Tuning a minibinder against CXCL10

The target is C-X-C motif chemokine 10 (CXCL10) from Macaca mulatta: IPLSRTVRCTCISISNQPVNPRSLEKLEIIPPSQFCPHVEIIATMKKKGEKRCLNPESKAIKNLLKAVSKERSKRSP

The starting binder has 72 residues: SEEERFAQEVNDGVIMIWVLERLGIDDKDVVRDFARDVSIRELREVIRVLKELGIGERFVRVLEEVLREKES

Here is the predicted structure of the unmutated complex.
């Protein structure tokens, strides 16, 4: 019997604030796991290292994830 | 709200193009899919912002092709 599926996602809420690409330090894509059933997209800002969560359901983010997934497939024969 | 969704999609679209460029991913089909998925209003604004920032020139051309397609 598997343990309780306690959701432990890194993102608590999705940021509605605009993210200027020039202020972006890095973007992290965290795949689904037994602790978080959905993908998380975390933007780290250059200013103070602030982290903002992007909406994985947005059309742009879905297409970004598609492109990244295809690229990884090409490199992992 | 609808205005919040509009702003989010525009912002996320600009980020998508920036990330693709930074990662060196030249997947024009995904960019076309994105352009077809969003509204004409959203697509116009993404193009405007990308041009203003000077980001993703080759992808901007793809976005403009789809915009013409949607407006025809």
């Amino acid at each position: 019997i598997p343990l309780s599926r306690t959701v432990r996602c890194t993102c608590i809420s999705i940021s509605n604030q605009p993210v200027n690409p020039r202020s972006l330090e890095k973007l992290e894509i965290i795949p689904p796991s037994q602790f978080c059933p959905h993908v998380e997209i975390i933007a780290t800002m250059k200013k103070k290292g602030e982290k903002r969560c992007l909406n994985p359901e947005s059309k742009a983010i879905k297409n970004l994830l598609k492109a990244v997934s295809k690229e990884r497939s090409k490199r992992s024969p | 709200s609808e205005e919040e969704r509009f702003a989010q999609e525009v912002n996320d679209g600009v980020i998508m193009i920036w990330v693709l460029e930074r990662l060196g991913i030249d997947d024009k089909d995904v960019v076309r899919d994105f352009a077809r998925d969003v509204s004409i209003r959203e697509l116009r604004e993404v193009i405007r912002v990308l041009k203003e920032l000077g980001i993703g020139e080759r992808f901007v051309r793809v976005l403009e092709e789809v915009l013409r397609e949607k407006e025809s």

The binder's first helix lies across a hydrophobic patch that includes target Val19, Pro21, Leu24, Leu27 and Leu64. Its second helix meets the target helix running from Lys59, and its third reaches target Pro21 and Arg22. Every structure and binding outcome here is a computer prediction, with nothing measured. Mutations always refer to the binder, and each step starts from the running best.

Problem. In the first helix, Glu9 touches target Ser58 and Lys59, Asn11 hydrogen-bonds to the target's Val19 backbone, and Asp12 to its Ser58. Imagine E9Q, N11F and D12Y together. How would affinity compare?

Solution. Predicted affinity is far lower. Gln9 nearly loses contact, and although both rings pack against the target, the original hydrogen bonds disappear. Tyr12's new bond to the target's Asn55 backbone apparently cannot compensate.

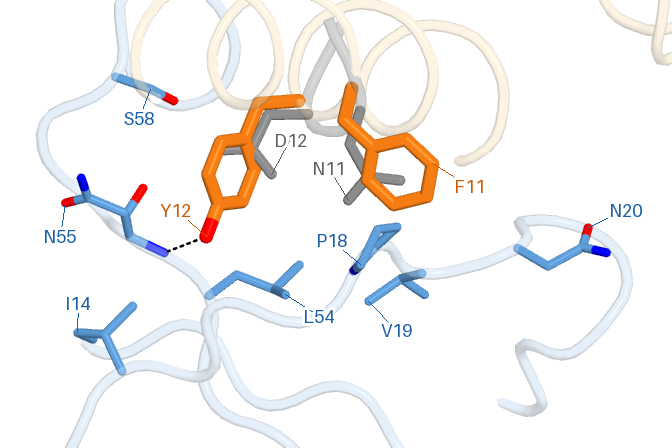
D12Y and N11F, old side chains gray and new ones orange, with target Pro18, Val19, Asn55 and Ser58 in blue. Dashes in these pictures mark polar contacts in a single prediction; some don't hold up in repeat predictions, and the text doesn't count them.

Problem. Val30, in the second helix, rests against target Asn63, Lys66 and Ala67. Tell me if V30N compromises binding.

Solution. No, predicted binding is intact. Asn30 hydrogen-bonds to target Asn63, perhaps offsetting lost packing. The running best is unchanged, as after any tie or loss.

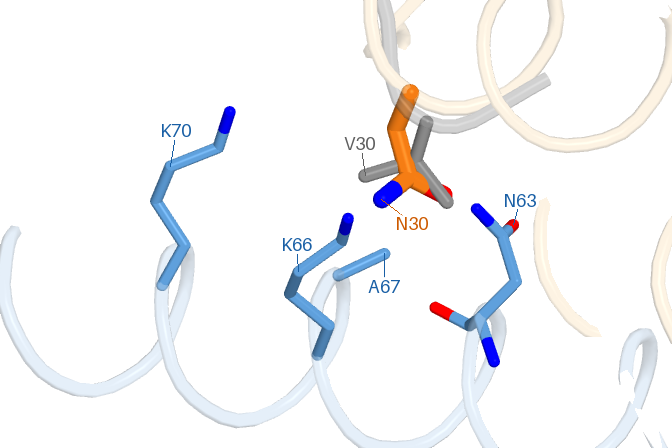
V30N beside target Asn63, Lys66 and Ala67.

Problem. Binder Val19 touches target Leu27 and Leu64, Phe34 meets target Ala60 and Asn63, and Leu53 meets target Pro21 and Arg22. Do V19A, F34W and L53E render the binder less effective?

Solution. No, it is predicted to be more effective, and becomes the running best. Ala19 retains target Leu64, the larger Trp34 reaches target Lys59, and Glu53 forms a salt bridge with target Arg22. Any of the three could contribute.

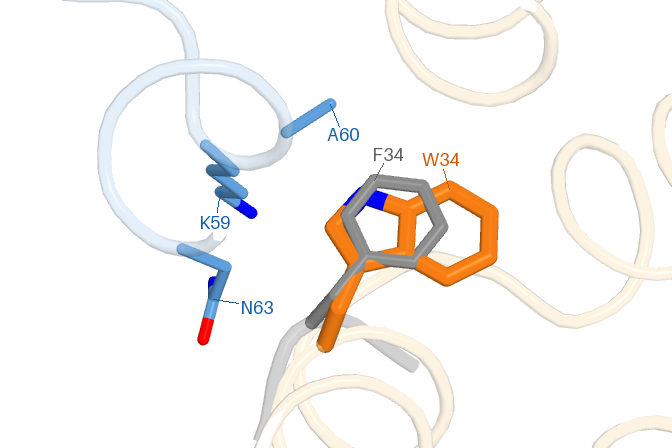
F34W beside target Lys59, Ala60 and Asn63.

Problem. Asp12 contacts target Ser58 and Ile61, and loop residue Ile25 contacts target Ala67, Val68 and Glu71. Judge D12I with I25V: does binding drop?

Solution. No, modelled binding holds steady. Val25 loses target Val68, while Ile12 adds target Leu54, Asn55 and Ala60. Broader packing may repay the lost hydrogen bond.

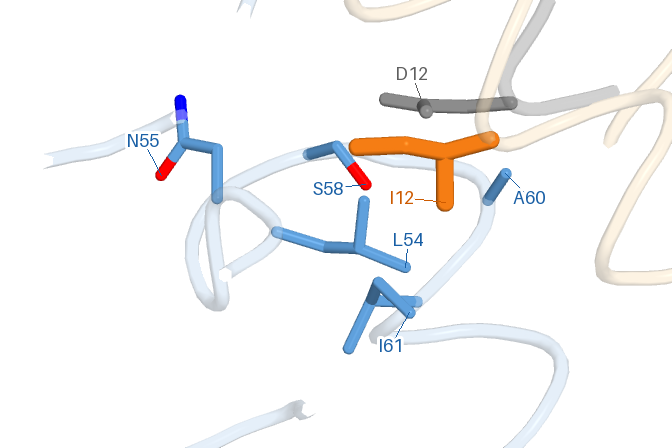
D12I among target Leu54, Asn55, Ser58 and Ile61.

Problem. Trp18, in the first helix, lies against target Leu24 and Lys26, while Lys28 has no lasting contact. With W18Y and K28E, how would affinity compare?

Solution. Computed affinity is lower. Tyr18 touches target Pro21 and Leu24 but loses Lys26. Glu28 makes no lasting contact either, so the smaller ring is the likelier cause.

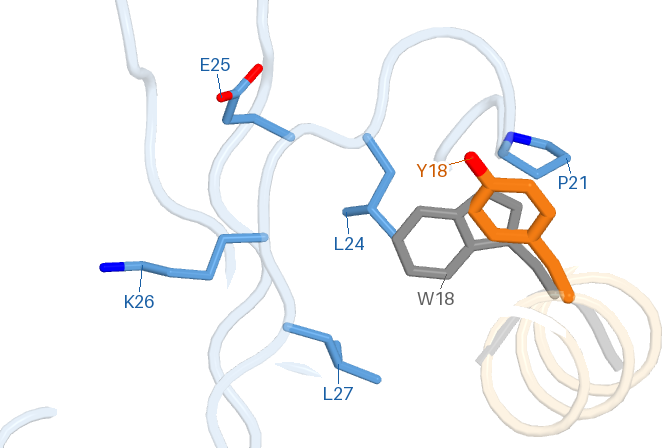
W18Y beside target Pro21, Leu24 and Lys26.

Problem. Ile15 touches target Val19, Leu27 and Leu54, Met16 touches target Ala60 and Leu64, and Trp34 covers target Lys59, Ala60 and Asn63. Do I15L, M16S and W34Y compromise binding?

Solution. No, binding is expected to stay intact. Leu15 trades target Leu27 for Pro21, Ser16 loses target Leu64, and Tyr34 loses target Lys59. New hydrogen bonds from binder Gln8 to target Asn16 may compensate.

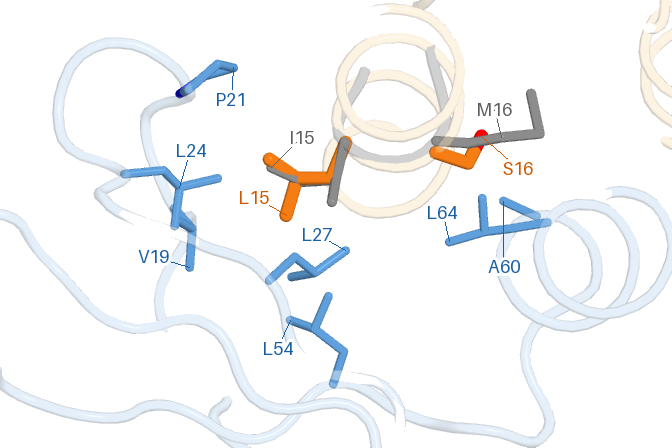
I15L and M16S near target Val19, Pro21, Ala60 and Leu64.

Problem. Glu9 bonds to the target backbone at Lys59 and Ala60, Val14 touches target Pro21, and Met16 touches target Ala60 and Leu64. Do E9W, V14Y and M16F make the binder less effective?

Solution. No, it is predicted to be about equally effective. Trp9 disengages, Tyr14 keeps its partner, and Phe16 adds target Asn63. There seems to be room for rings here, but little net reward.

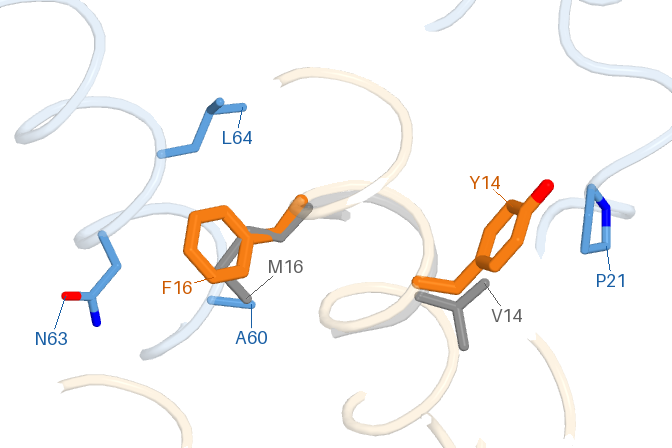
M16F and V14Y near target Pro21, Ala60, Asn63 and Leu64.

Problem. Glu53 pairs with target Arg22, while Glu57, in the fourth helix, has no steady partner. Judge E53L with E57P: does binding drop?

Solution. No, predicted binding climbs slightly, and both mutations carry forward. Leu53 exchanges the salt bridge for contact with target Pro21 and a backbone hydrogen bond to target Arg22. Pro57 stays off the interface, so any contribution from it is probably indirect.

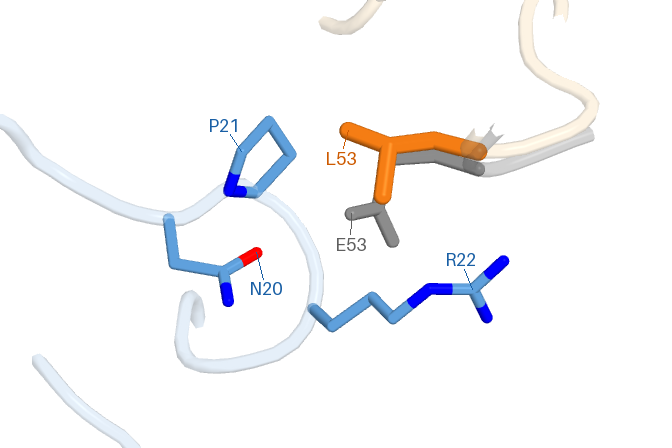
E53L beside target Pro21 and Arg22.

Problem. Met16 now touches target Ala60, Asn63 and Leu64, Trp18 covers target Pro21 and Leu24, and Asp33 has no stable contact. Imagine M16Y, W18I and D33N. How would affinity compare?

Solution. Modelled affinity is far lower. The new residues keep the same partners, though binder Asn11 loses its hold on target Val19. Isoleucine may be a poor substitute for tryptophan's broad ring, but this step does not isolate it.

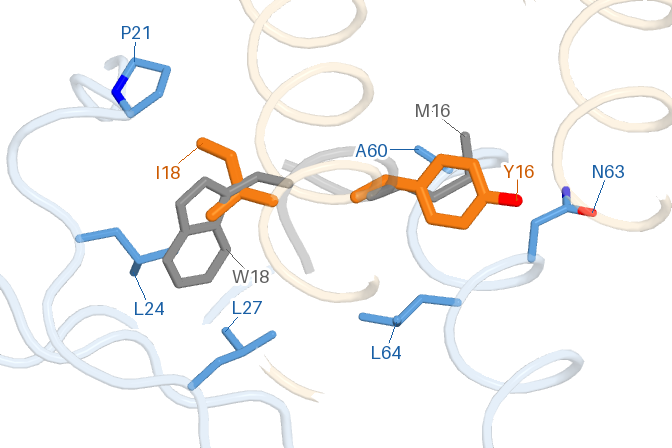
M16Y and W18I near target Pro21, Leu24, Ala60 and Leu64.

Problem. Trp18 and Leu53 share target Pro21, and touch target Leu24 and Arg22 respectively. Tell me if W18Y with L53A compromises binding.

Solution. Yes, predicted binding is badly compromised. Tyr18 adds a hydrogen bond to the target's Leu24 backbone, but Ala53 hardly reaches the target. Shrinking both side chains plausibly leaves this patch poorly covered.

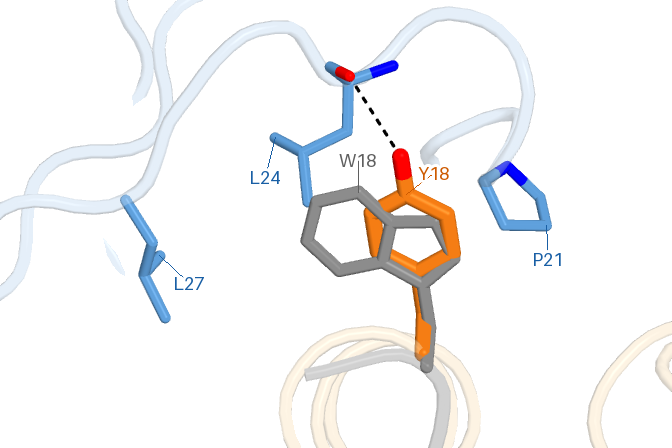
W18Y beside target Pro21, Leu24 and Leu27.

Problem. Take the same two residues around target Pro21. Do W18F and L53E render the binder less effective?

Solution. Yes, it is computed to be less effective. Phe18 keeps target Pro21 and Leu24, and Glu53 pairs with target Arg22 but leaves Pro21. Again a smaller residue 18 accompanies a loss, suggesting that ring size matters.

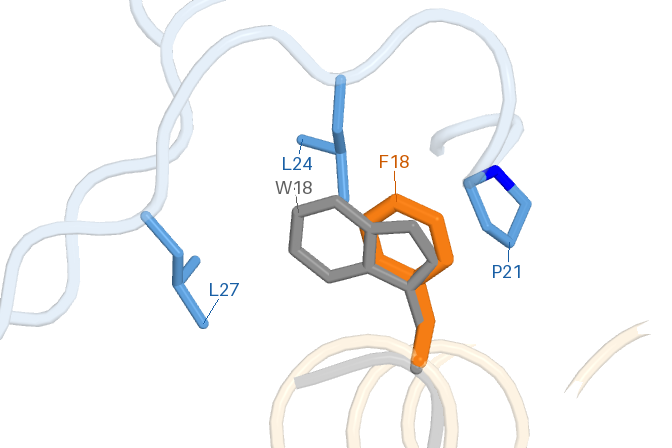
W18F beside target Pro21, Leu24 and Leu27.

Problem. Leu23, at the end of the first helix, only grazes target Val68. Judge the L23R variant: does binding drop?

Solution. No, predicted binding climbs, giving a new running best. Arg23 hydrogen-bonds to the target's Leu27 backbone and lies against its Ile29. Reaching this strand with a long, hydrogen-donating side chain apparently outweighs the like charge of target Arg72 nearby.

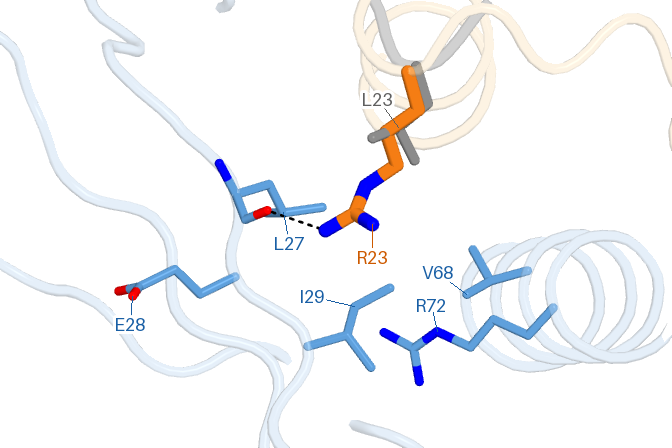
L23R among target Leu27, Ile29, Val68 and Arg72.

Problem. Arg23 holds that strand, while Glu4 has no steady contact. Imagine E4A with R23L. How would affinity compare?

Solution. Expected affinity is lower. Ala4 remains unengaged, and Leu23 again merely brushes target Val68. Losing the strand contacts probably undoes the previous gain.

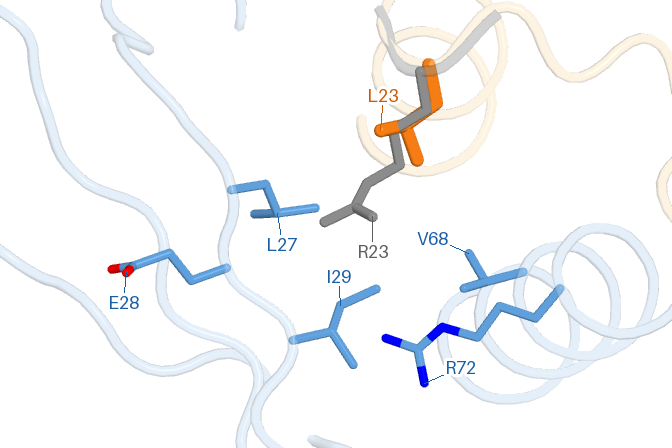
R23L among target Leu27, Ile29, Val68 and Arg72.

Problem. Glu9 contacts target Lys59 and Ala60, and Glu52, in the third helix, skims target Arg22. Do E9D and E52Y compromise binding?

Solution. No, modelled binding is intact. The shorter Asp9 loses contact, and Tyr52 remains marginal. Glu9's contacts appear dispensable.

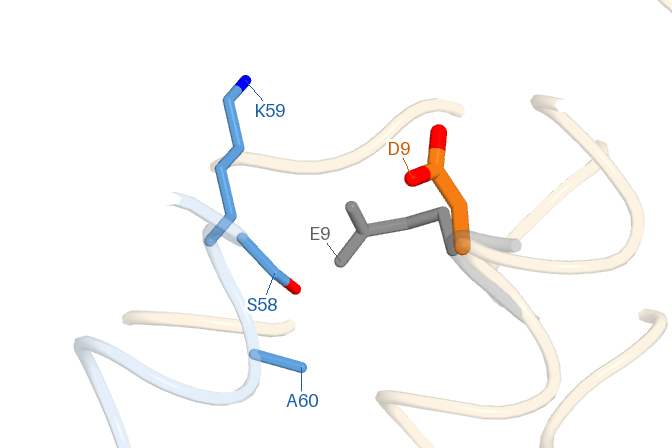
E9D near target Ser58, Lys59 and Ala60.

Problem. Arg23 engages target Leu27 and Ile29, Leu53 touches target Pro21 and Arg22, and Glu42 has no regular partner. Do R23M, E42V and L53E make the binder less effective?

Solution. No, it is predicted to be about as effective. Met23 only brushes the strand, Val42 stays unengaged, and Glu53 forms its salt bridge with target Arg22. The contacts do not clearly explain why losing Arg23 is tolerated.

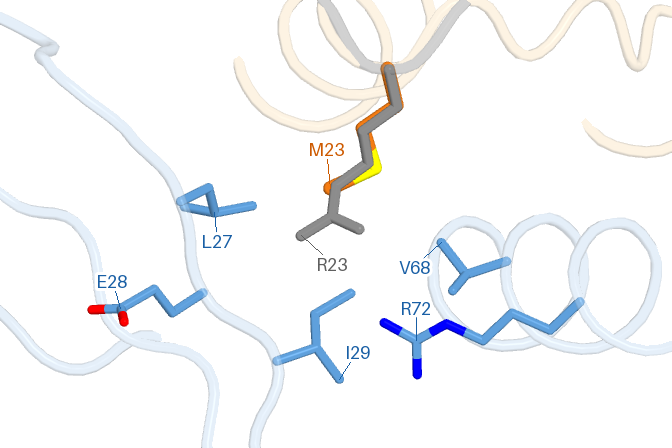
R23M near target Leu27, Ile29 and Val68.

Problem. Ala19 touches target Leu64, Arg23 holds the strand, and Leu53 meets target Pro21 and Arg22. Judge A19T, R23L and L53A: does binding drop?

Solution. No, computed binding holds steady. Leu23 releases the strand, but Thr19 reaches target Leu27, and Ala53 keeps target Pro21 and bonds through its backbone to target Arg22. These contacts, with new packing at target Ile14 and Asn16, may balance the loss.

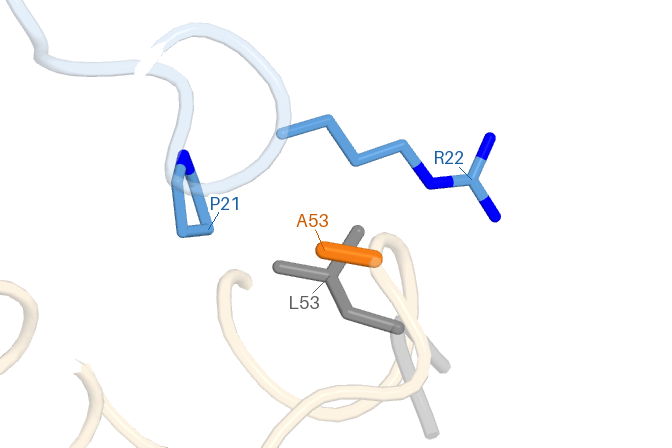
L53A beside target Pro21 and Arg22.

Problem. Leu53 still rests on target Pro21 and Arg22. Imagine a binder differing only by L53D. How would affinity compare?

Solution. Predicted affinity is roughly unchanged. Asp53 gives up target Pro21 for a salt bridge with target Arg22, seemingly an even trade.

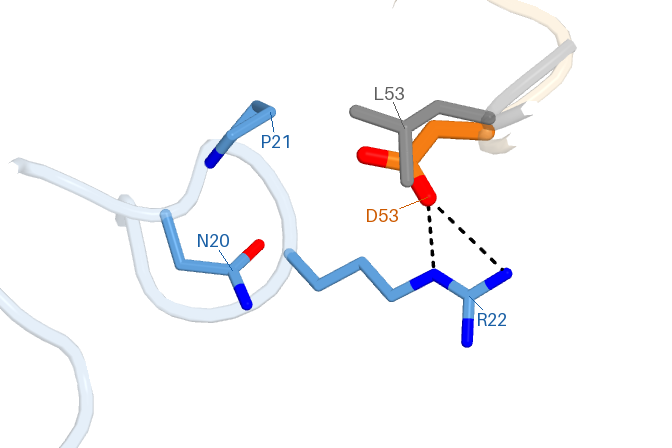
L53D beside target Asn20, Pro21 and Arg22.

Problem. Val30 touches target Asn63, Lys66 and Ala67, and Trp34 covers target Lys59, Ala60 and Asn63. Tell me if V30T with W34T compromises binding.

Solution. Yes, predicted binding is compromised. Thr30 hydrogen-bonds to target Lys70 and Thr34 to target Asn63, but the ring's packing is gone. Since position 30 tolerates polar asparagine in the starting binder, W34T is the likelier cause.

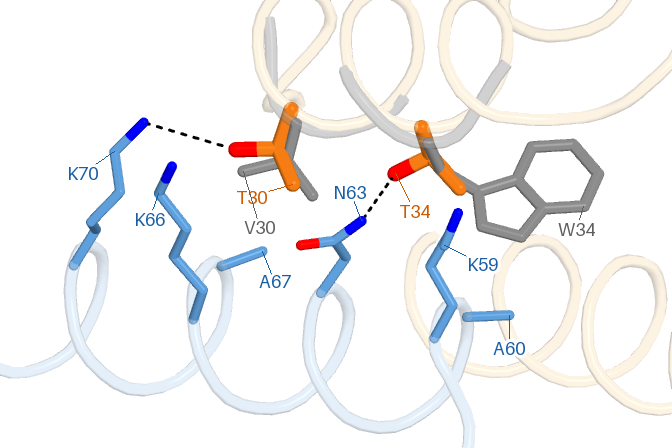
V30T and W34T along target Lys59, Asn63, Ala67 and Lys70.

The best design carries V19A, L23R, F34W and E57P. It has a confidently modelled interface and is predicted to bind far better than the start: SEEERFAQEVNDGVIMIWALERRGIDDKDVVRDWARDVSIRELREVIRVLKELGIGPRFVRVLEEVLREKES

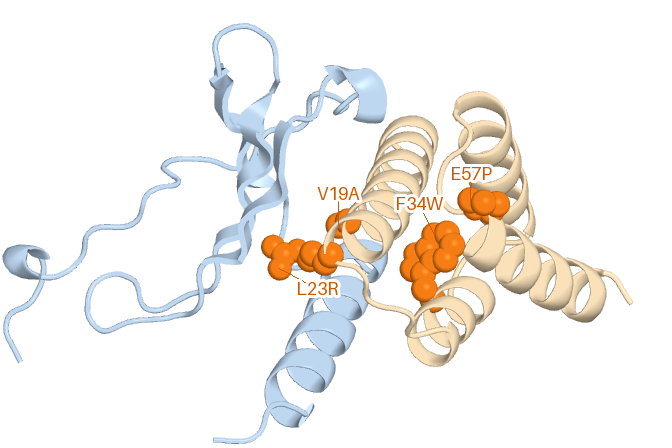
The final complex, target pale blue and binder pale orange, with side chains that differ from the start as orange spheres.

What does this target want? The predictions favor a first helix that covers the hydrophobic patch with nonpolar residues at binder positions 14, 15 and 20, a small residue at 19 and tryptophan at 18. Every variant lacking Trp18 fares worse, although each carries other mutations too. They also favor arginine at 23 to reach the target's strand backbone, though some combinations manage without it, and an aromatic ring at 34 against the target helix.

Binder position 53 accepts either leucine for packing or an acid to pair with target Arg22, and positions 9 and 16 tolerate varied side chains. The predictions argue against shrinking Trp18, exchanging the packing at 30 and 34 for two small polar residues, and replacing the hydrogen-bonding trio at 9, 11 and 12 all at once.